# Shaping an antibody against NusB

The binder covers a mostly helical surface of NusB, a transcription antitermination protein from Campylobacteraceae, where nonpolar side chains lie among charged residues and short loops. The binder is an antibody Fv. All structures here are computed, and each change in binding is a model's estimate for that variant, not a measurement.

Target: MATRHQARQAVVSLLYAYEMGTDSKEFLEEFLEDKKIRNERKTQVVETFNKILEKKDDIDNVFKQHLKDEDISKVGLVERSIIRLGIFEIKFADTDKAVVINEAIELAKELASDTSPRFVNAILDKVSK

Starting design: VH: QVELVQSGAEVKKPGESLKISCKGSGYTFTNYWIGWVRQAPGKGLEWMGEINPDDSETEYSPSFQGQVTISADKSISTAYLQWSSLKASDTAMYYCARFLDFFVFGAYWGQGTLVTVSS VL: DIALTQPASVSGSPGQSITISCTGTSSKIRGLNPVSWYQQHPGKAPKLMIYEINRRPSGVSNRFSGSKSGNTASLTISGLQAEDEADYYCSSYDMITNTFVFGGGTKLTVL

Folding the sequences together gives this model.
């Protein structure tokens, strides 16, 4: 059974893929099956992913507020995906902010660069509920 | 400053074993995967596989699975590529390269190790 | 698996713009494949020029740009210079199989 952290990893990967041009339902299902994300966890991942896309403009407006030049395109795609999930969870999913930040730091350690955990923490710490 | 330094050129005979190295410095070695690339004389780049130095998890290209061994010793920040029995067709330049993140390969490259296998 | 097809060679004159294509097979391209481009001069290690389709690493000239349309990624070099003469490789990461593939390479000649 997939953990909550594994579900977040999957959402980040799907957001990354979306930025690369992947929007096929068939691919999404194939990816989740390969990662052994099934049943209720699969439903949660798919719903979270779709809701983030629905609210992308609102999420990115929050994201821009905490960037020096308000330019998301200068942020790496992995970091963008982690931060978008984090903002969604803080602003729209009623998830405890400390939990969101700790999980985002772990995702950055696993998927991004040496400086990424500090960067992700700095952005999400400024996001108000 | 991120740097990958590979071991020196090797001249070997068919059937001999060989282990070449790639030492990383200027970054946290265990935070980044290292990949190996073969380039036969006059040919293109071929991805051979990669390793997570933190836990030694490996992925191999299907073309190289069972043909080579990729390993790492994180205590000395070094990745390895190893053959148990070299063939003449293993004559090539071998590069190590580091990932930028989990999805992007080739942010930094070693200088290459030329391996020549001939009778 | 993804196969990446590049033209064997392209050429241009100093000051011109050229484009190198990298086409994946439709059965192997899934859109989760970040595309990178590498430059390799003779006897040298490859250098990352473009990653994530269109991003440039620090220190890479803005004369190099990348794009993607459908199953084809493109590297464009504007203001062509003699030192741009090199081999260029595209690559893609398959997020389902966790494997990389390089294209066959394109030799750029500056005339």
């Amino acid at each position: 059974m997939a953990t909550r952290h594994q579900a977040r990893q999957a959402v980040v990967s799907l957001l990354y893929a979306y930025e690369m041009g992947t929007d096929s339902k068939e691919f999404l299902e194939e990816f989740l099956e390969d990662k052994k994300i099934r049943n209720e966890r699969k439903t949660q991942v798919v719903e979270t992913f779709n809701k983030i896309l629905e609210k992308k403009d609102d999420i990115d407006n929050v994201f821009k507020q905490h960037l020096k030049d308000e330019d998301i395109s200068k942020v790496g795609l992995v970091e963008r995906s982690i931060i978008r999930l984090g903002i969604f969870e803080i602003k729209f999913a009623d998830t405890d902010k400390a939990v969101v930040i700790n999980e985002a730091i772990e995702l950055a350690k696993e998927l991004a660069s040496d400086t990424s955990p500090r960067f992700v923490n700095a952005i999400l710490d400024k996001v108000s509920k | 400053q991120v740097e990958l330094v590979q071991s020196g050129a090797e001249v070997k005979k068919p059937g001999e074993s060989l282990k070449i190295s790639c030492k990383g410095s200027g970054y946290t070695f265990t935070n980044y995967w290292i990949g190996w690339v073969r380039q036969a004389p006059g040919k293109g780049l071929e991805w051979m596989g990669e390793i997570n130095p933190d836990d030694s998890e490996t992925e191999y290209s299907p073309s190289f699975q069972g043909q080579v061994t990729i390993s790492a010793d994180k205590s000395i920040s070094t990745a390895y590529l190893q053959w148990s029995s070299l063939k003449a067709s293993d004559t090539a330049m071998y590069y190590c390269a580091r990932f930028l993140d989990f999805f992007v390969f080739g942010a930094y490259w070693g200088q290459g190790t030329l391996v020549t296998v001939s009778s | 698996d993804i196969a990446l097809t590049q033209p064997a060679s392209v050429s241009g004159s100093p000051g011109q713009s050229i484009t190198i294509s990298c086409t994946g097979t439709s059965s192997k391209i899934r859109g989760l494949n970040p595309v990178s481009w590498y430059q390799q001069h003779p006897g040298k290690a490859p250098k990352l020029m473009i990653y994530e389709i269109n991003r440039r690493p620090s220190g890479v000239s803005n004369r190099f740009s990348g794009s993607k349309s459908g199953n084809t990624a493109s590297l464009t070099i504007s203001g062509l210079q003699a030192e741009d003469e090199a081999d260029y490789y595209c690559s893609s990461y398959d997020m389902i199989t966790n494997t990389f593939v390089f294209g066959g390479g394109t030799k750029l000649t500056v005339l």

The prefixes H: and L: mark the binder's heavy and light chains, each numbered sequentially, and unprefixed residues belong to NusB. Each candidate is made from and compared with the running best, initially the starting design.

## Asparagine in place of H:Asp101

Problem: What does asparagine in place of H:Asp101 do in CDR-H3?

Solution: It is predicted to be very helpful, and this candidate becomes the running best. Aspartate rests against Ala112, while asparagine also reaches Val78. The light chain gains contacts with Met20, Phe31 and Lys35. A neutral amide is probably easier to bury among nonpolar residues than a charge.

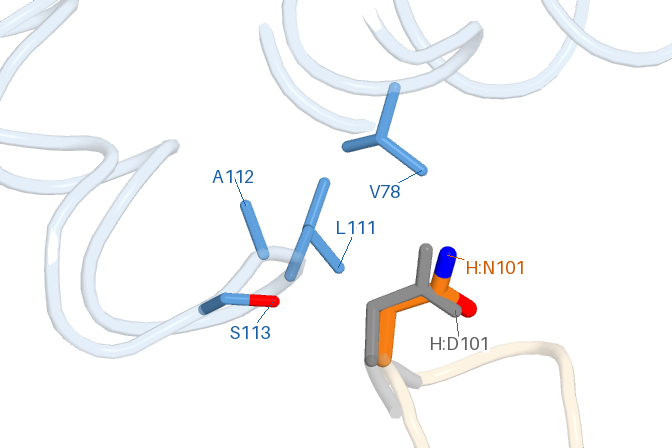
Asparagine (orange) in place of H:Asp101 (gray), with target residues Val78, Leu111, Ala112 and Ser113 in blue. Only one of the repeated predictions is pictured each time, with dashes for its possible hydrogen bonds; the text counts only contacts that most of the models share.

## Phenylalanine in place of H:Tyr32, leucine in place of H:Val104

Problem: How do these conservative mutations in CDR-H1 and CDR-H3 fare?

Solution: The pair is predicted to be very harmful. H:Tyr32 lies against Ser113 and Asp114 and hydrogen-bonds to the Asp114 backbone. Phenylalanine keeps only the Asp114 packing, and H:Asn31 also loses its bond to Asp114. Either side chain at H:104 merely grazes Tyr16, so the missing hydroxyl is the likelier cause, though it is not tested alone.

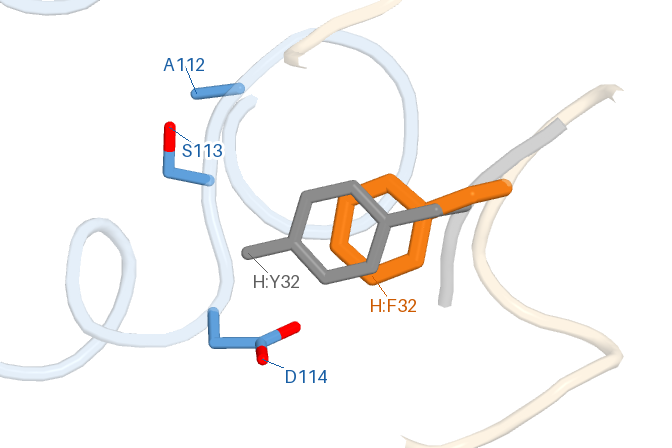
Phenylalanine in place of H:Tyr32, beside Ser113 and Asp114.

## Isoleucine in place of H:Leu100, proline in place of H:Asn101

Problem: What follows from changing these CDR-H3 neighbours?

Solution: The change is predicted to be very harmful. Beforehand, the H:Leu100 backbone bonds to Ser113, and H:Asn101 meets Val78 and Ala112. The candidate cannot be placed reliably, so its contacts are unknown. Proline and a beta-branched neighbour may restrict the loop's shape.

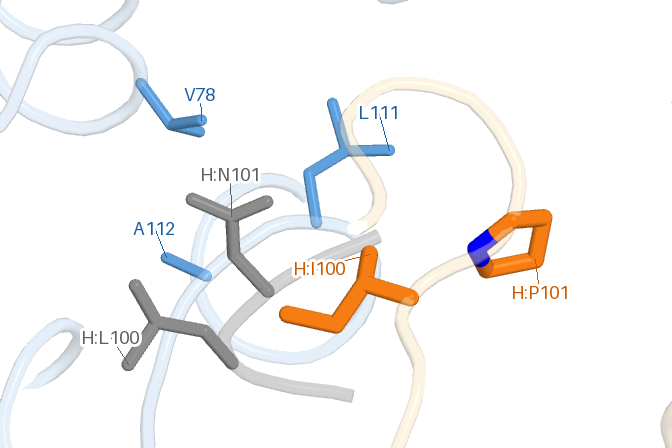
Isoleucine and proline in place of H:Leu100 and H:Asn101, near Val78 and Ala112.

## Tyrosine in place of L:Glu52

Problem: What happens when this CDR-L2 acid becomes aromatic?

Solution: Tyrosine is predicted to be very harmful. Glutamate hydrogen-bonds to Tyr16 and nestles against Tyr16, Met20 and Leu77, whereas the candidate has no dependable binding position. The ring may be too bulky to reproduce that arrangement.

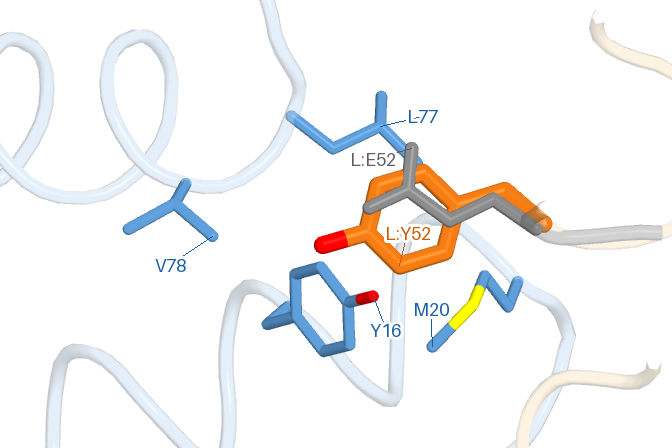
Tyrosine in place of L:Glu52, with Tyr16, Met20 and Leu77.

## Lysine in place of H:Leu100

Problem: How does a positive charge suit this CDR-H3 position?

Solution: It is predicted to be very harmful. Lysine reaches the Lys109 backbone and touches Leu111 and Ala112, but the backbone bond to Ser113 disappears. H:Asn31, H:Tyr32 and H:Asn101 lose contacts too, suggesting that the new interactions displace the heavy-chain loops.

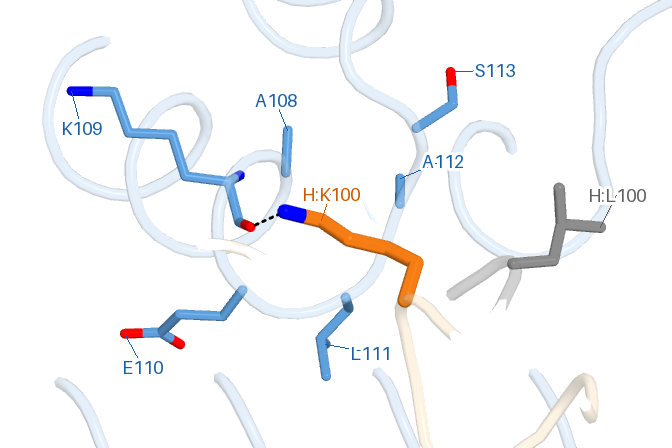
Lysine in place of H:Leu100, near Lys109, Leu111, Ala112 and Ser113.

## Serine in place of L:Arg55

Problem: What does shortening this CDR-L2 side chain do?

Solution: The mutation is predicted to be harmless, and the running best stays. Arginine touches Leu77 but sits near the similarly charged Arg80, while serine makes no lasting contact. Lost packing and relieved repulsion may cancel.

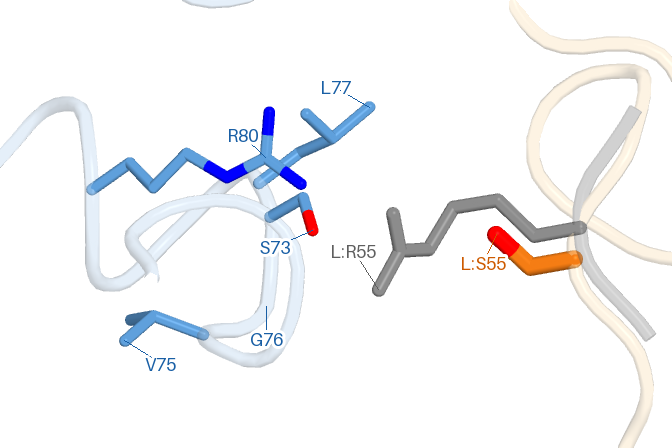
Serine in place of L:Arg55, near Leu77 and Arg80.

## Serine in place of L:Asn33, isoleucine in place of L:Met95

Problem: How do these CDR-L1 and CDR-L3 mutations fare together?

Solution: They are predicted to be harmless, but are not carried forward. Serine gives up asparagine's bond to Thr22 and most of its Met20 contact. Isoleucine keeps methionine's contacts with Tyr16 and Ala17, trading Ser13 for Phe31, which may preserve the nonpolar fit.

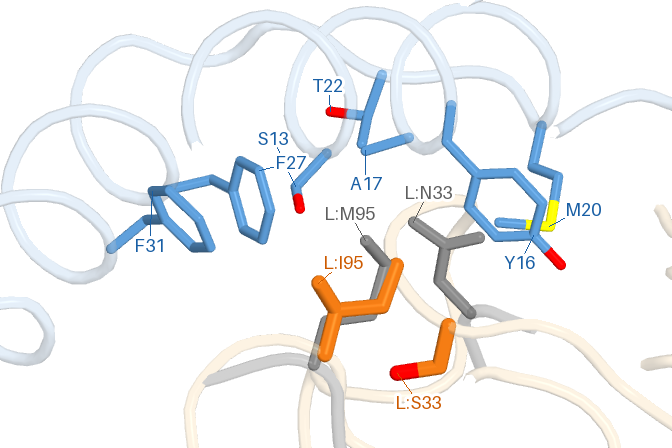
Serine and isoleucine in place of L:Asn33 and L:Met95, with Tyr16, Met20, Thr22 and Phe31.

## Tyrosine in place of H:Phe102, glycine in place of L:Val35

Problem: What comes of adding a hydroxyl in CDR-H3 and removing a side chain in CDR-L1?

Solution: Predicted to be helpful, both mutations enter the running best. Tyrosine keeps phenylalanine's packing and backbone bond with Leu111. Glycine brushes Met20, where valine has no stable contact. Nearby, L:Gly31 gains a bond to Thr22, and L:Glu52 and L:Arg55 gain bonds to the Leu77 and Val75 backbones respectively, while some Met20 contacts go. The light chain may settle differently, but neither mutation can be credited alone.

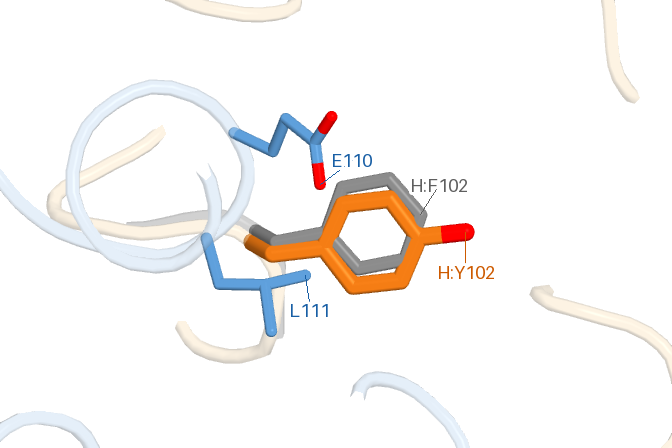
Tyrosine in place of H:Phe102, beside Glu110 and Leu111.

## Isoleucine in place of L:Glu52, valine in place of L:Arg55

Problem: What if both CDR-L2 charges become nonpolar?

Solution: This is predicted to be very harmful. In the running best, glutamate bonds to Tyr16 and the Leu77 backbone, and arginine to the backbone from Ser73 to Val75. Neither new side chain can hydrogen-bond, which may explain why the candidate finds no convincing placement.

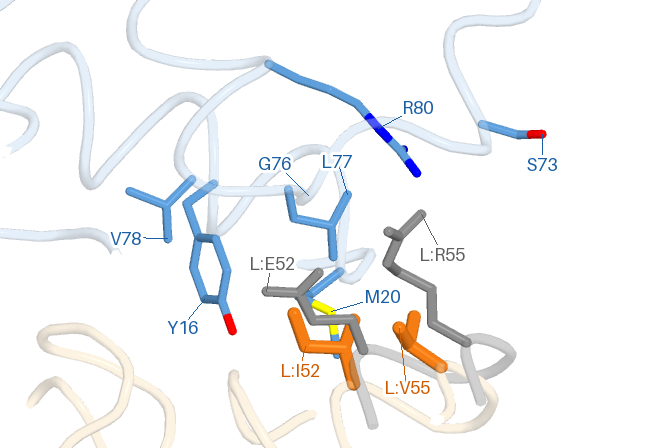
Isoleucine and valine in place of L:Glu52 and L:Arg55, with Tyr16, Ser73 and Leu77.

## Valine in place of both L:Glu52 and L:Met95

Problem: How do short, branched side chains serve in CDR-L2 and CDR-L3?

Solution: Together they are predicted to be very harmful. They replace the glutamate that bonds to Tyr16 and the methionine that meets Ser13, Ala17 and Phe27. The new arrangement is uncertain, but lost polarity and reach are plausible causes.

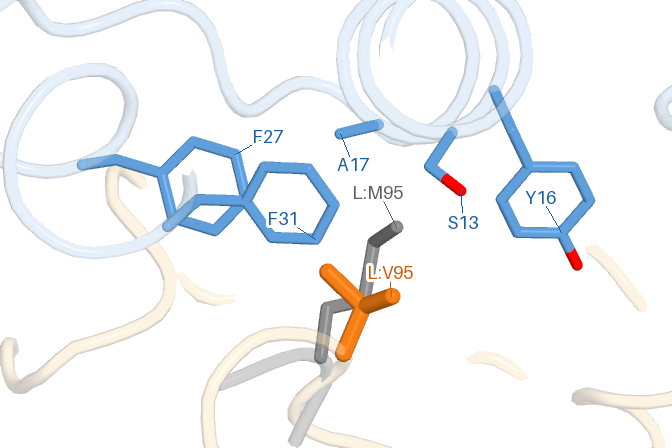
Valine in place of L:Met95, near Ser13, Ala17 and Phe27.

## Methionine in place of L:Glu52, glutamine in place of L:Asn98

Problem: What about long, flexible replacements in the same loops?

Solution: These are predicted to be very harmful, and no trustworthy complex emerges. Methionine approximates glutamate's length without its carboxylate, hinting that reach is insufficient. However, L:Asn98 bonds to Lys35, so its replacement may contribute.

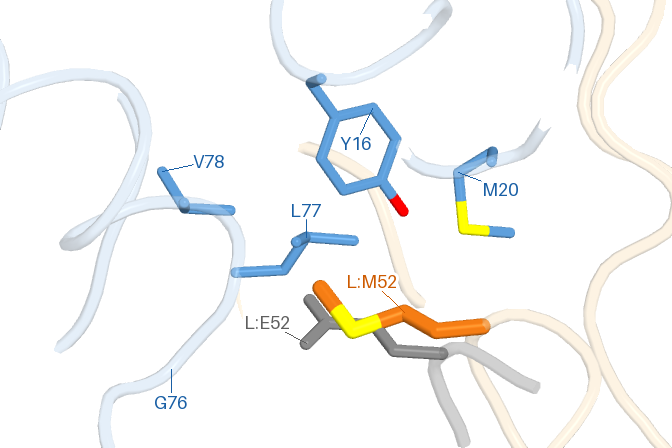
Methionine in place of L:Glu52, with Tyr16 and Leu77.

## Arginine in place of H:Tyr32, histidine in place of H:Phe103

Problem: How do more polar residues fare at these heavy-chain aromatic positions?

Solution: The combination is predicted to be very harmful. Arginine exchanges tyrosine's Asp114 hydrogen bonds for a salt bridge and bonds to the Ala112 and Ser113 backbones. Histidine keeps the Tyr16 contact but loses Val78, while H:Asn31, H:Leu100 and L:Gly31 lose hydrogen bonds. Charge pairing apparently cannot make up for the original fit.

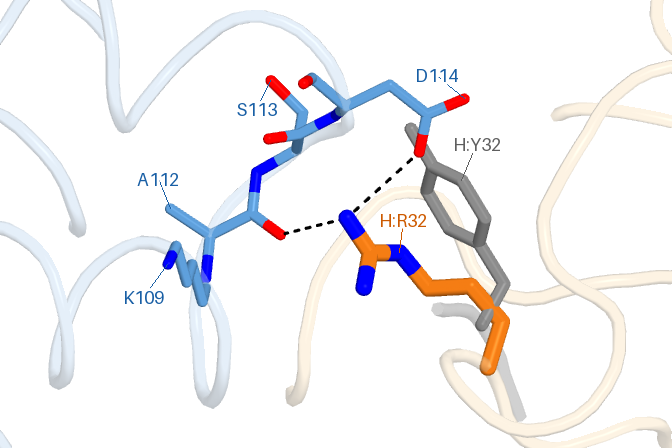
Arginine in place of H:Tyr32, near Ala112, Ser113 and Asp114.

## Glycine in place of H:Phe99, phenylalanine in place of L:Met95

Problem: What happens when CDR-H3 loses a ring and CDR-L3 gains one?

Solution: The exchange is predicted to be helpful and gives a new running best. Neither residue at H:99 holds a target contact. L:Phe95 retains Ala17 and Phe27, trades Ser13 for Tyr16, and bonds through its backbone to Lys35, while H:Phe103 picks up Ser13. The ring may fill this nonpolar patch better, though glycine could help indirectly.

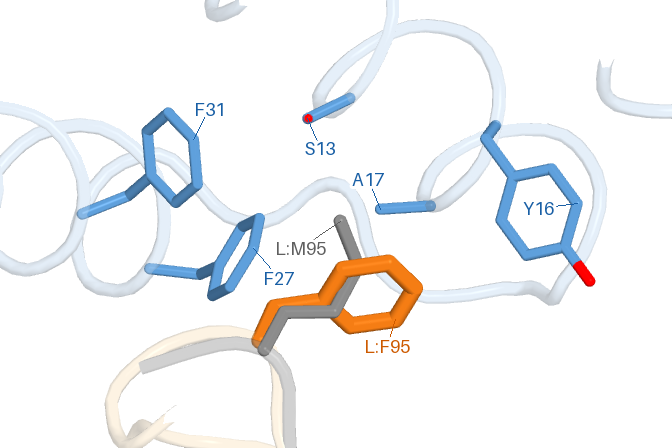
Phenylalanine in place of L:Met95, with Tyr16, Ala17 and Phe27.

## Tryptophan in place of H:Tyr102, glutamate in place of L:Ile96

Problem: What do a larger CDR-H3 ring and a CDR-L3 acid do?

Solution: They are predicted to be harmful. Tryptophan preserves the Leu111 contacts. Isoleucine lies against Phe27, Glu30, Phe31 and Asp34, whereas glutamate loses that packing and brings its charge near Glu30 and Asp34. Repulsion is a likely contributor, although the mutations are not separated.

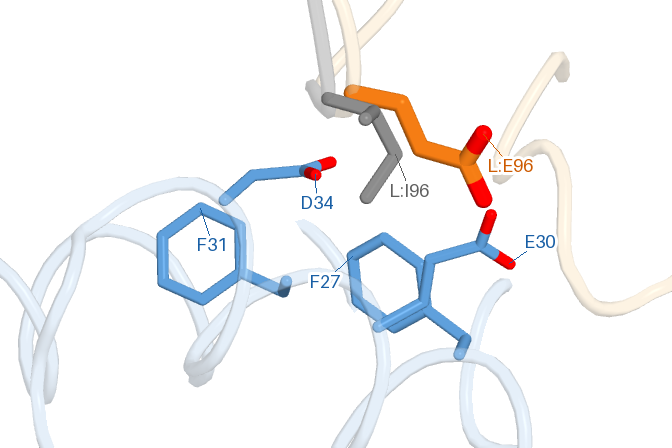
Glutamate in place of L:Ile96, among Phe27, Glu30, Phe31 and Asp34.

## Tyrosine in place of H:Asn31, glycine in place of L:Arg55

Problem: How does this CDR-H1 and CDR-L2 pair compare?

Solution: It is predicted to be harmless, leaving the running best unchanged. Tyrosine leans on Asp114 instead of hydrogen-bonding to it. Glycine drops arginine's bonds to the Ser73 and Lys74 backbones, perhaps offset by removing the charge near Arg80.

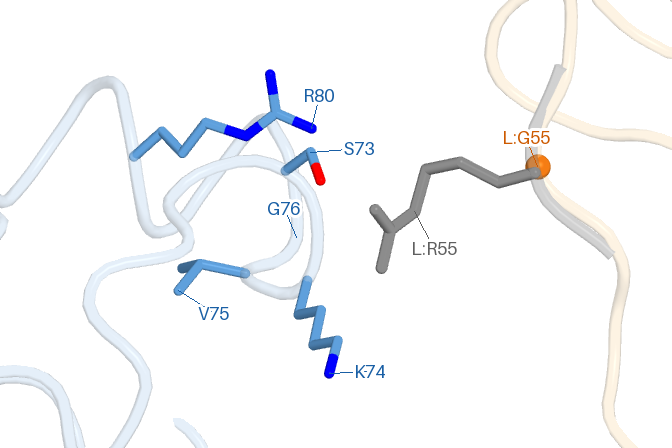
Glycine in place of L:Arg55, near Ser73, Lys74 and Arg80.

## Leucine in place of L:Gly35, tyrosine in place of L:Glu52

Problem: What does added bulk in CDR-L1 and CDR-L2 do?

Solution: These mutations are predicted to be very harmful. Glycine only skims Met20, and glutamate bonds to Tyr16 and Leu77, but the candidate's own contacts cannot be assigned. Tyrosine alone has a similar outcome earlier, so leucine's part is unclear.

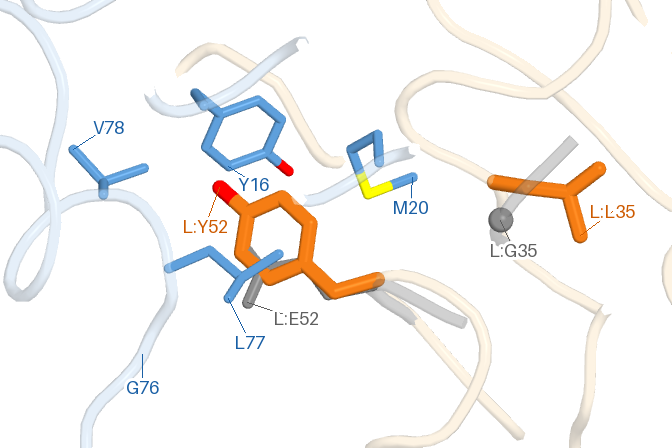
Leucine and tyrosine in place of L:Gly35 and L:Glu52, with Tyr16, Met20 and Leu77.

## What NusB wants from a binder

The overall best design carries H:Gly99, H:Asn101, H:Tyr102, L:Gly35 and L:Phe95, and its predicted binding is far better than the start's.

Final design: VH: QVELVQSGAEVKKPGESLKISCKGSGYTFTNYWIGWVRQAPGKGLEWMGEINPDDSETEYSPSFQGQVTISADKSISTAYLQWSSLKASDTAMYYCARGLNYFVFGAYWGQGTLVTVSS VL: DIALTQPASVSGSPGQSITISCTGTSSKIRGLNPGSWYQQHPGKAPKLMIYEINRRPSGVSNRFSGSKSGNTASLTISGLQAEDEADYYCSSYDFITNTFVFGGGTKLTVL

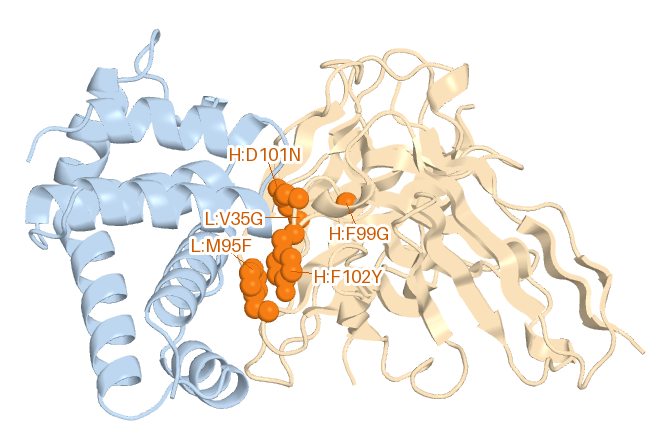
The final complex, with NusB pale blue, the binder pale orange and side chains that differ from the start as orange spheres.

On the heavy chain, the predictions favor a neutral amide at H:101 beside Val78 and Ala112, the only gain traced to a single mutation. They also favor keeping H:Leu100 at Ser113 and, on evidence from paired mutations, H:Tyr32 at Asp114, an aromatic H:102 on Leu111, and H:Phe103 against Tyr16 and Val78.

On the light chain, they favor glutamate at L:52 bonding to Tyr16, and nonpolar side chains at L:95 and L:96 around Phe27. The glycines at H:99 and L:35 accompany gains but are never tested alone. H:Asn31, L:Asn33 and L:Arg55 appear more tolerant.

The predictions argue against replacing L:Glu52 with a nonpolar or aromatic residue, placing acids at H:101 or L:96, and introducing lysine at H:100 or the isoleucine–proline pair at H:100 and H:101.